Client: An exposed loop tyrosine, next to a patch of strands, marks this site on a DUF4265 domain-containing protein from Bacillota.

The target is: MRYSYEFKRKYELVCQVLAGQGLRAVAIVAGINSDNCINGFINTKLWDTMVLLINLKVIKMKKLFLNLEVIDGYPPVSMESIWAEVTEEGYLKVNNIPFYSKEISLGDIVSGIQTEENYLLYDKTIIQSKNSTLRIVFFNENQKFKDKILTKLIDLGCESEAFNVNFYAINIPIQVDIEEIYNFLDEFVETDDLDYDTGYLAQ

My starting nanobody is: QVQLQESGGGLVQAGGSLRLSCAASGNLSRFFLVGWYRQAPGKEREFVAGIDFAGTGYADSVKGRFTISRDNAKNTVYLQMNSLKPEDTAVYYCAAGKLRPPERYWGQGTQVTVSS

Consultant: That is target Tyr74, numbering each chain sequentially rather than by an antibody scheme. Every structure and binding outcome here comes from computation, not experiment. The binder's Phe32, Leu33 and Leu99 lie against Tyr74, while its CDR2 covers target Tyr100, Val137, Phe139, Phe163 and Phe167. Each design is compared with the parent, the best so far.

Client: I'm planning to introduce Phe32Glu + Leu33Ile in CDR1. What happens to binding?

Consultant: Predicted binding drops sharply, with no reliable pose. Both original residues touch target Tyr74, and Phe32 also meets target Val137 and Phe167. Burying a carboxylate there is probably costly.

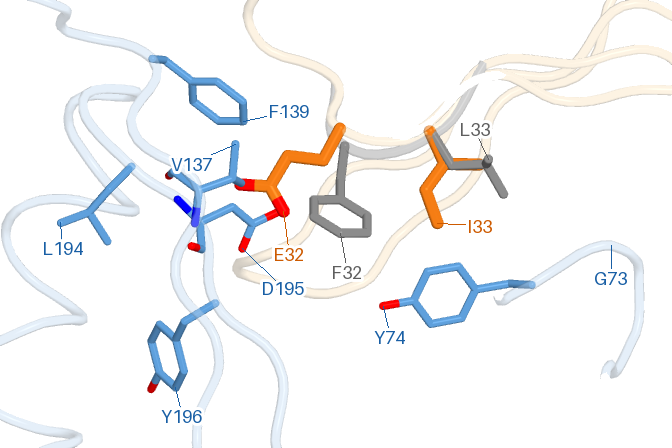
Phe32Glu + Leu33Ile laid onto the parent's pose near target Tyr74 and Val137, with old side chains gray, new ones orange and target residues blue. These views use one predicted model apiece and draw its polar contacts as dashes; only those that persist from model to model count as bonds in the text.

Client: Does Arg30Ser + Phe32Tyr bind more tightly than the parent?

Consultant: No, predicted binding is essentially unchanged, so the parent stays. Ser30 still touches target Phe139 but loses the hydrogen bond to target Asp192's backbone. Tyr32 preserves the ring contacts and adds a hydrogen bond to target Tyr74, possibly compensating.

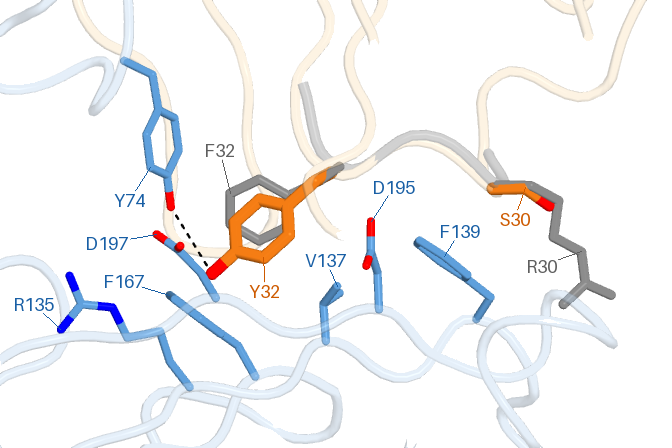
Arg30Ser + Phe32Tyr beside target Tyr74, Val137 and Phe139.

Client: What would you expect from Ala54Leu + Lys98Trp?

Consultant: Expect much weaker binding, with the pose uncertain. In CDR2, Ala54 sits among target Tyr100, Phe163 and Phe167, where leucine may not fit. In CDR3, tryptophan cannot keep Lys98's salt bridge to target Asp192.

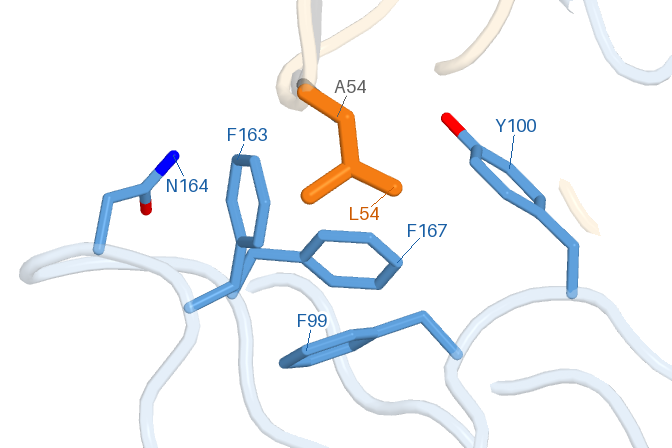
Ala54Leu near target Tyr100, Phe163 and Phe167.

Client: Does Arg30Leu + Arg100Leu push affinity up or down?

Consultant: Far down in the prediction, and no dependable pose emerges. The arginines hydrogen-bond to target Asp192, Asp195 and Tyr196, so two nonpolar replacements probably suit that acidic stretch poorly.

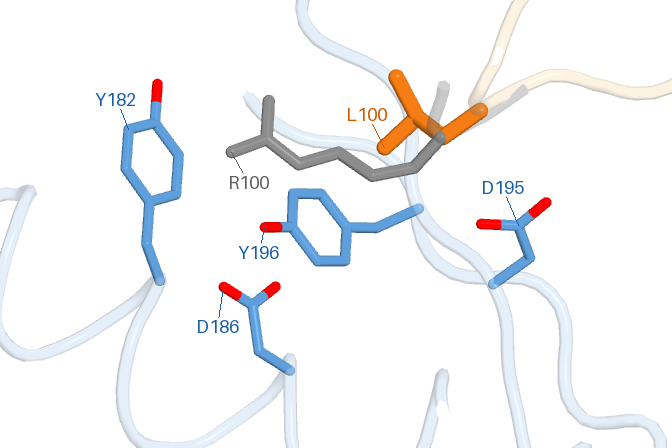
Arg100Leu near target Asp195 and Tyr196.

Client: What happens if I introduce Ser29Phe + Leu33Asp?

Consultant: Computed binding decreases, and the placement is doubtful. Ser29 only grazes target Phe139, whereas Leu33 rests on target Tyr74. A charge against that ring is a plausible cause, though neither substitution is isolated.

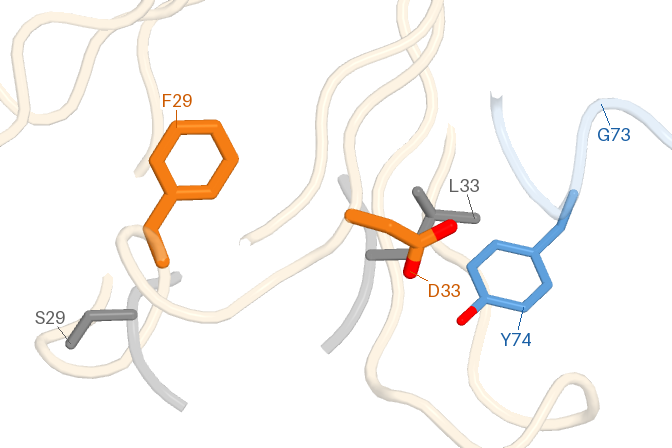
Ser29Phe + Leu33Asp with target Gly73 and Tyr74.

Client: Is Arg30Leu + Asp52Arg tighter than the parent?

Consultant: No, it is predicted to be much weaker, without a trustworthy pose. Asp52 touches target Pro76 and hydrogen-bonds to target Tyr100, a role that long, positive arginine probably cannot fill. Losing Arg30's hydrogen bond may also matter.

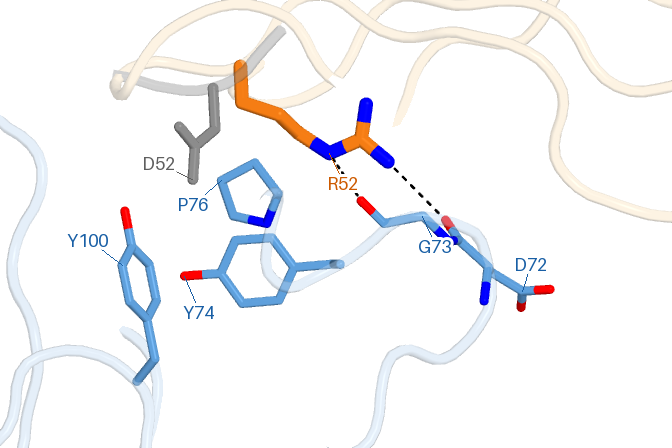
Asp52Arg near target Pro76 and Tyr100.

Client: What should I expect from Phe53Leu + Arg100Tyr?

Consultant: Expect far weaker binding, with no settled geometry. Phe53 spans target Val137, Phe139 and Phe167, which leucine may cover less well. Tyrosine also removes a positive charge near target Asp195.

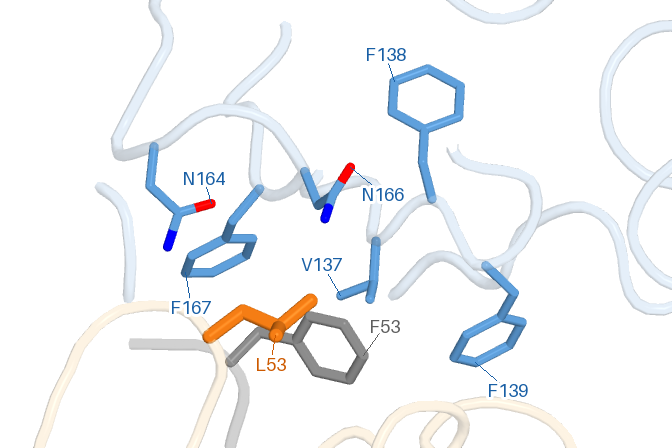
Phe53Leu near target Val137, Phe139 and Phe167.

Client: Which way does Phe32Trp + Gly57Leu move affinity?

Consultant: Up, by prediction, and this design becomes the parent. Trp32 retains phenylalanine's contacts and extends to target Asp195, Tyr196 and Asp197, hydrogen-bonding to Asp195. Indole offers both a broader face and an NH donor, which may suit this border between nonpolar and acidic surface. In CDR2, Leu57 also gains packing against target Val70 and Pro76, so either could contribute.

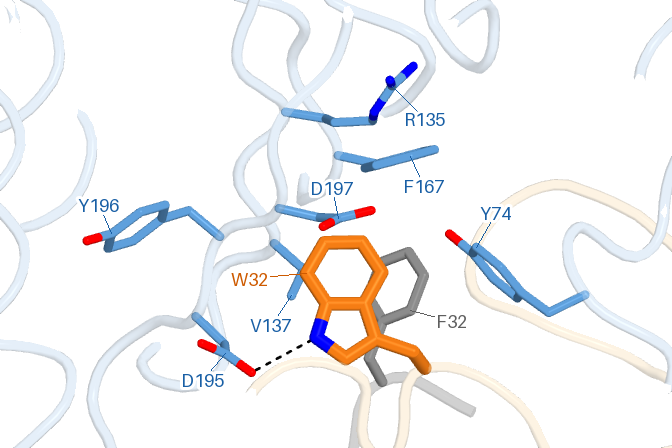
Phe32Trp among target Tyr74, Val137, Phe167 and Asp195.

Client: I'm planning Gly55Leu + Leu57Gly. What happens?

Consultant: Predicted binding increases greatly, making this the new parent. Where Gly55 only skims the surface, Leu55 nestles against target Val77, Tyr100 and Phe163. Position 57 returns to glycine and gives up its packing. Leucine seems more useful at 55, probably because it covers an open hydrophobic patch.

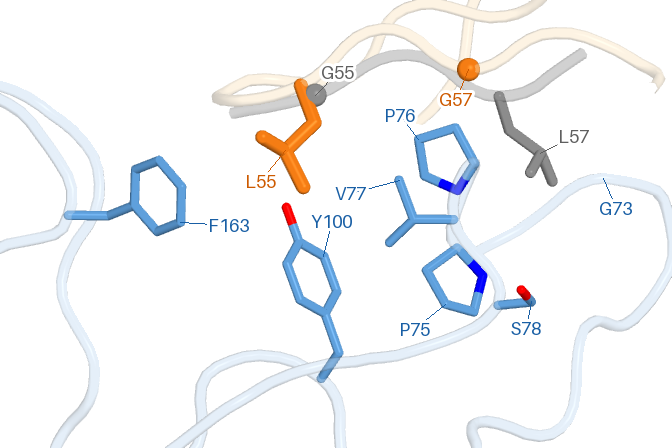
Gly55Leu + Leu57Gly beside target Pro76, Val77, Tyr100 and Phe163.

Client: Does Ser29Gly + Phe53Lys bind more tightly?

Consultant: No, modelled binding is weaker. Lys53 keeps the contacts with target Val137 and Phe139 and the backbone hydrogen bond to target Asn164, but its charge may suit that surface poorly. Binder Arg30 and Leu33 also lose their respective contacts with target Phe139 and Gly73.

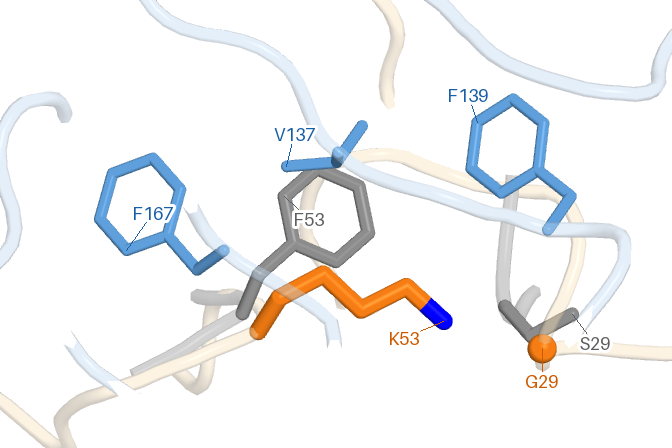
Ser29Gly + Phe53Lys with target Val137, Phe139 and Phe167.

Client: What would you expect with Trp32Tyr + Asp52Leu?

Consultant: Expect much weaker binding, with the pose unresolved. Tyrosine may fall short of tryptophan's reach across target Asp195 to Asp197, and leucine's side chain cannot reproduce Asp52's hydrogen bond to target Tyr100.

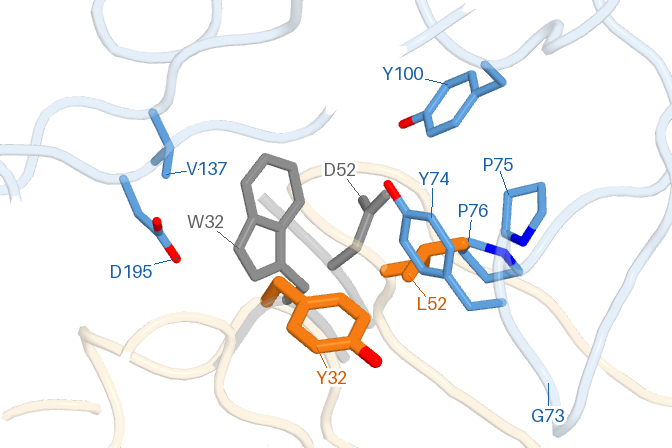
Trp32Tyr + Asp52Leu laid onto the parent's pose near target Tyr74, Tyr100 and Asp195.

Client: Does Phe53Leu + Gly57Ala send affinity up or down?

Consultant: Steeply down, as computed, and the pose is unreliable. Gly57 hardly meets target Pro76, and that position accommodates leucine in an earlier parent. I therefore suspect the ring lost from target Val137 and Phe139, though Phe53Leu is not tested alone.

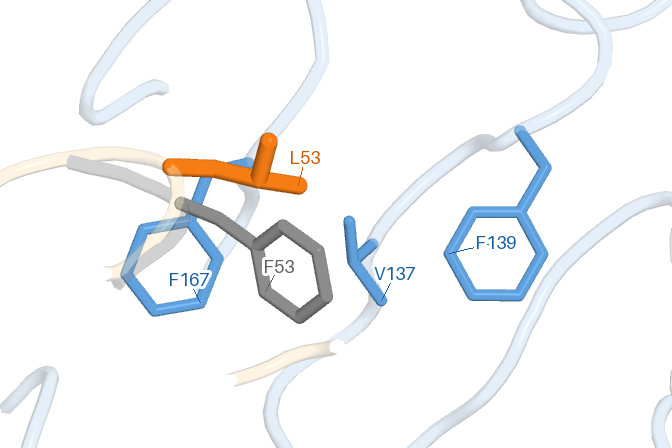
Phe53Leu beside target Val137, Phe139 and Phe167.

Client: Suppose I introduce Pro101Tyr + Arg104Thr in CDR3. What happens?

Consultant: Predicted binding falls a long way. Thr104 loses arginine's hydrogen bond to the backbone of target Asp72. Neither residue at 101 makes lasting contact, so contacts may not explain the whole drop; proline might support the loop's shape.

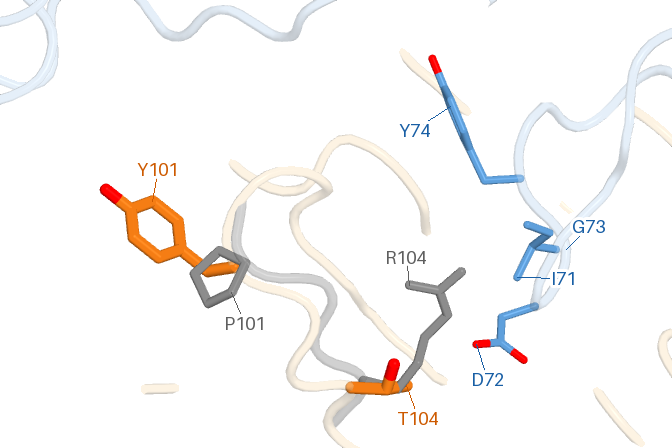
Pro101Tyr + Arg104Thr with target Asp72 and Tyr74.

Client: Is Ala54Tyr + Arg100Ser a tighter binder?

Consultant: No, it is modelled as far weaker. In this parent, Arg100 forms a salt bridge with target Asp195 and both touches and hydrogen-bonds to target Tyr196; serine loses all of that. Tyr54 reaches no new partners, and binder Leu55 loses contact with target Phe163, suggesting crowding.

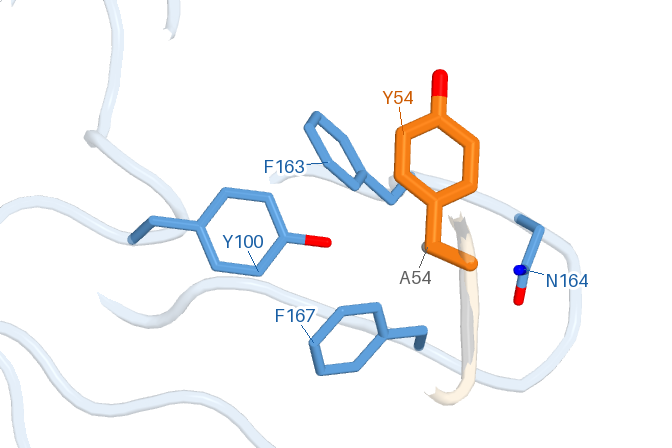
Ala54Tyr near target Phe163 and Phe167.

Client: What do you expect from Arg30Phe + Leu99Ile?

Consultant: Expect weaker binding. Phe30 still touches target Phe139 but lacks the salt bridge Arg30 now makes with target Asp192. Ile99 keeps target Asp197 but loses target Tyr74, perhaps because it branches closer to the backbone.

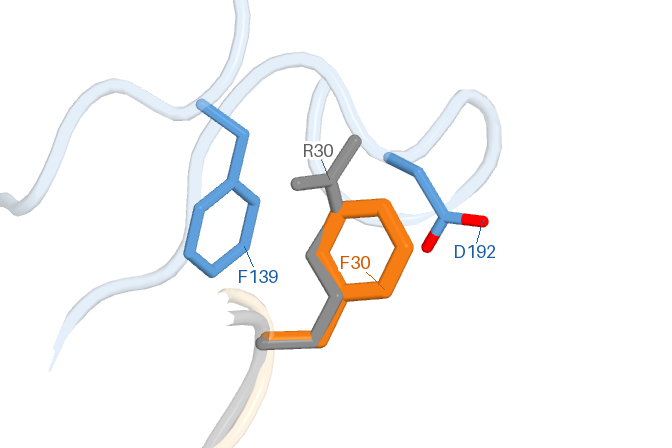
Arg30Phe beside target Phe139 and Asp192.

Client: I'd welcome your opinion on Arg30Ser + Trp32Phe: up or down?

Consultant: Far down, by prediction. Ser30 forfeits the salt bridge. Phe32 touches target Tyr74 but loses target Arg135 and Asp195 through Asp197. Binder Arg100 also loses its salt bridge, although binder Lys98 gains one. Since Arg30Ser is tolerated earlier alongside Phe32Tyr, the missing indole seems the likelier cause.

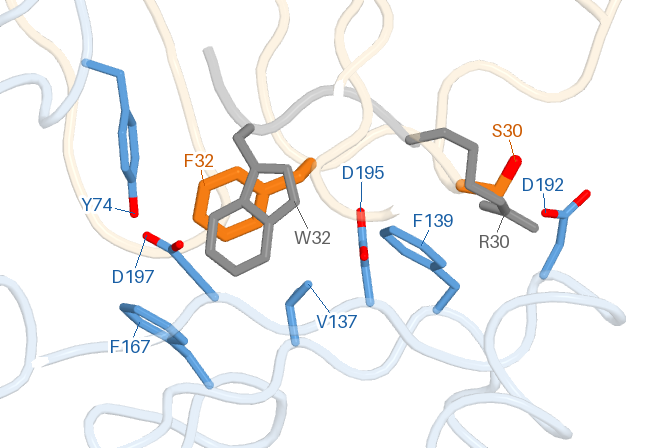
Arg30Ser + Trp32Phe with target Tyr74, Asp192 and Asp195.

Client: What happens to binding with Arg30Tyr + Ala54Asn?

Consultant: It decreases in the model. Asn54 keeps alanine's packing and adds a hydrogen bond to target Asn164, while Tyr30 retains target Phe139 but loses target Asp192. The missing salt bridge may outweigh the new bond, or an amide may sit poorly among aromatic rings.

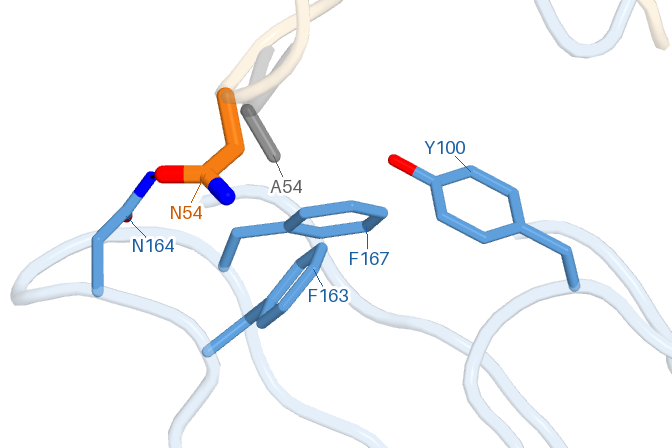
Ala54Asn near target Phe163, Asn164 and Phe167.

Client: Which design is best overall?

Consultant: The one carrying Phe32Trp + Gly55Leu, with position 57 back at glycine. It is predicted to bind far better than the start, and its modelled interface is confident.

Its sequence is: QVQLQESGGGLVQAGGSLRLSCAASGNLSRFWLVGWYRQAPGKEREFVAGIDFALTGYADSVKGRFTISRDNAKNTVYLQMNSLKPEDTAVYYCAAGKLRPPERYWGQGTQVTVSS

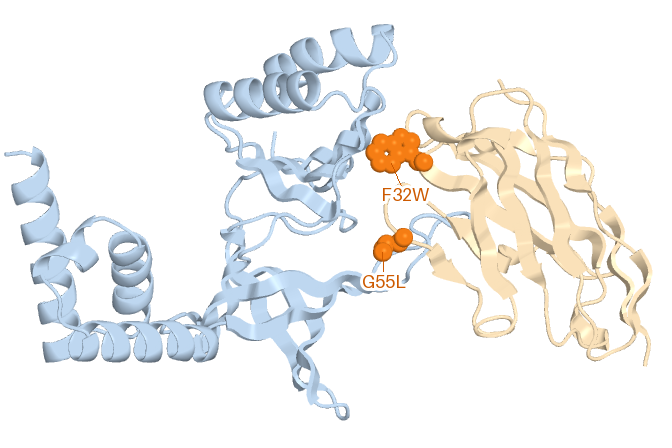
The whole final complex, with the target pale blue, the binder pale orange, and Phe32Trp + Gly55Leu as orange spheres.

Client: So what does this target want from a binder?

Consultant: The predictions favor a broad hydrophobic center with polar anchors around it. That means tryptophan at 32, spanning target Val137, Phe167 and Asp195, and leucine at 55, covering target Val77, Tyr100 and Phe163. They also favor keeping phenylalanine at 53, small alanine at 54, and leucines at 33 and 99 against target Tyr74.

For anchors, they favor Asp52 bonding to target Tyr100, and arginines at 30, 100 and 104 meeting target Asp192, Asp195 and the Asp72 backbone. The binder's framework Tyr37 and Phe47 also hold that Asp72 loop.

Because the substitutions come in pairs, individual preferences remain inferences. Still, the predictions argue against putting charges at 32, 33 or 53, shrinking the aromatics at 32 or 53, enlarging 54, or trading away those polar anchors.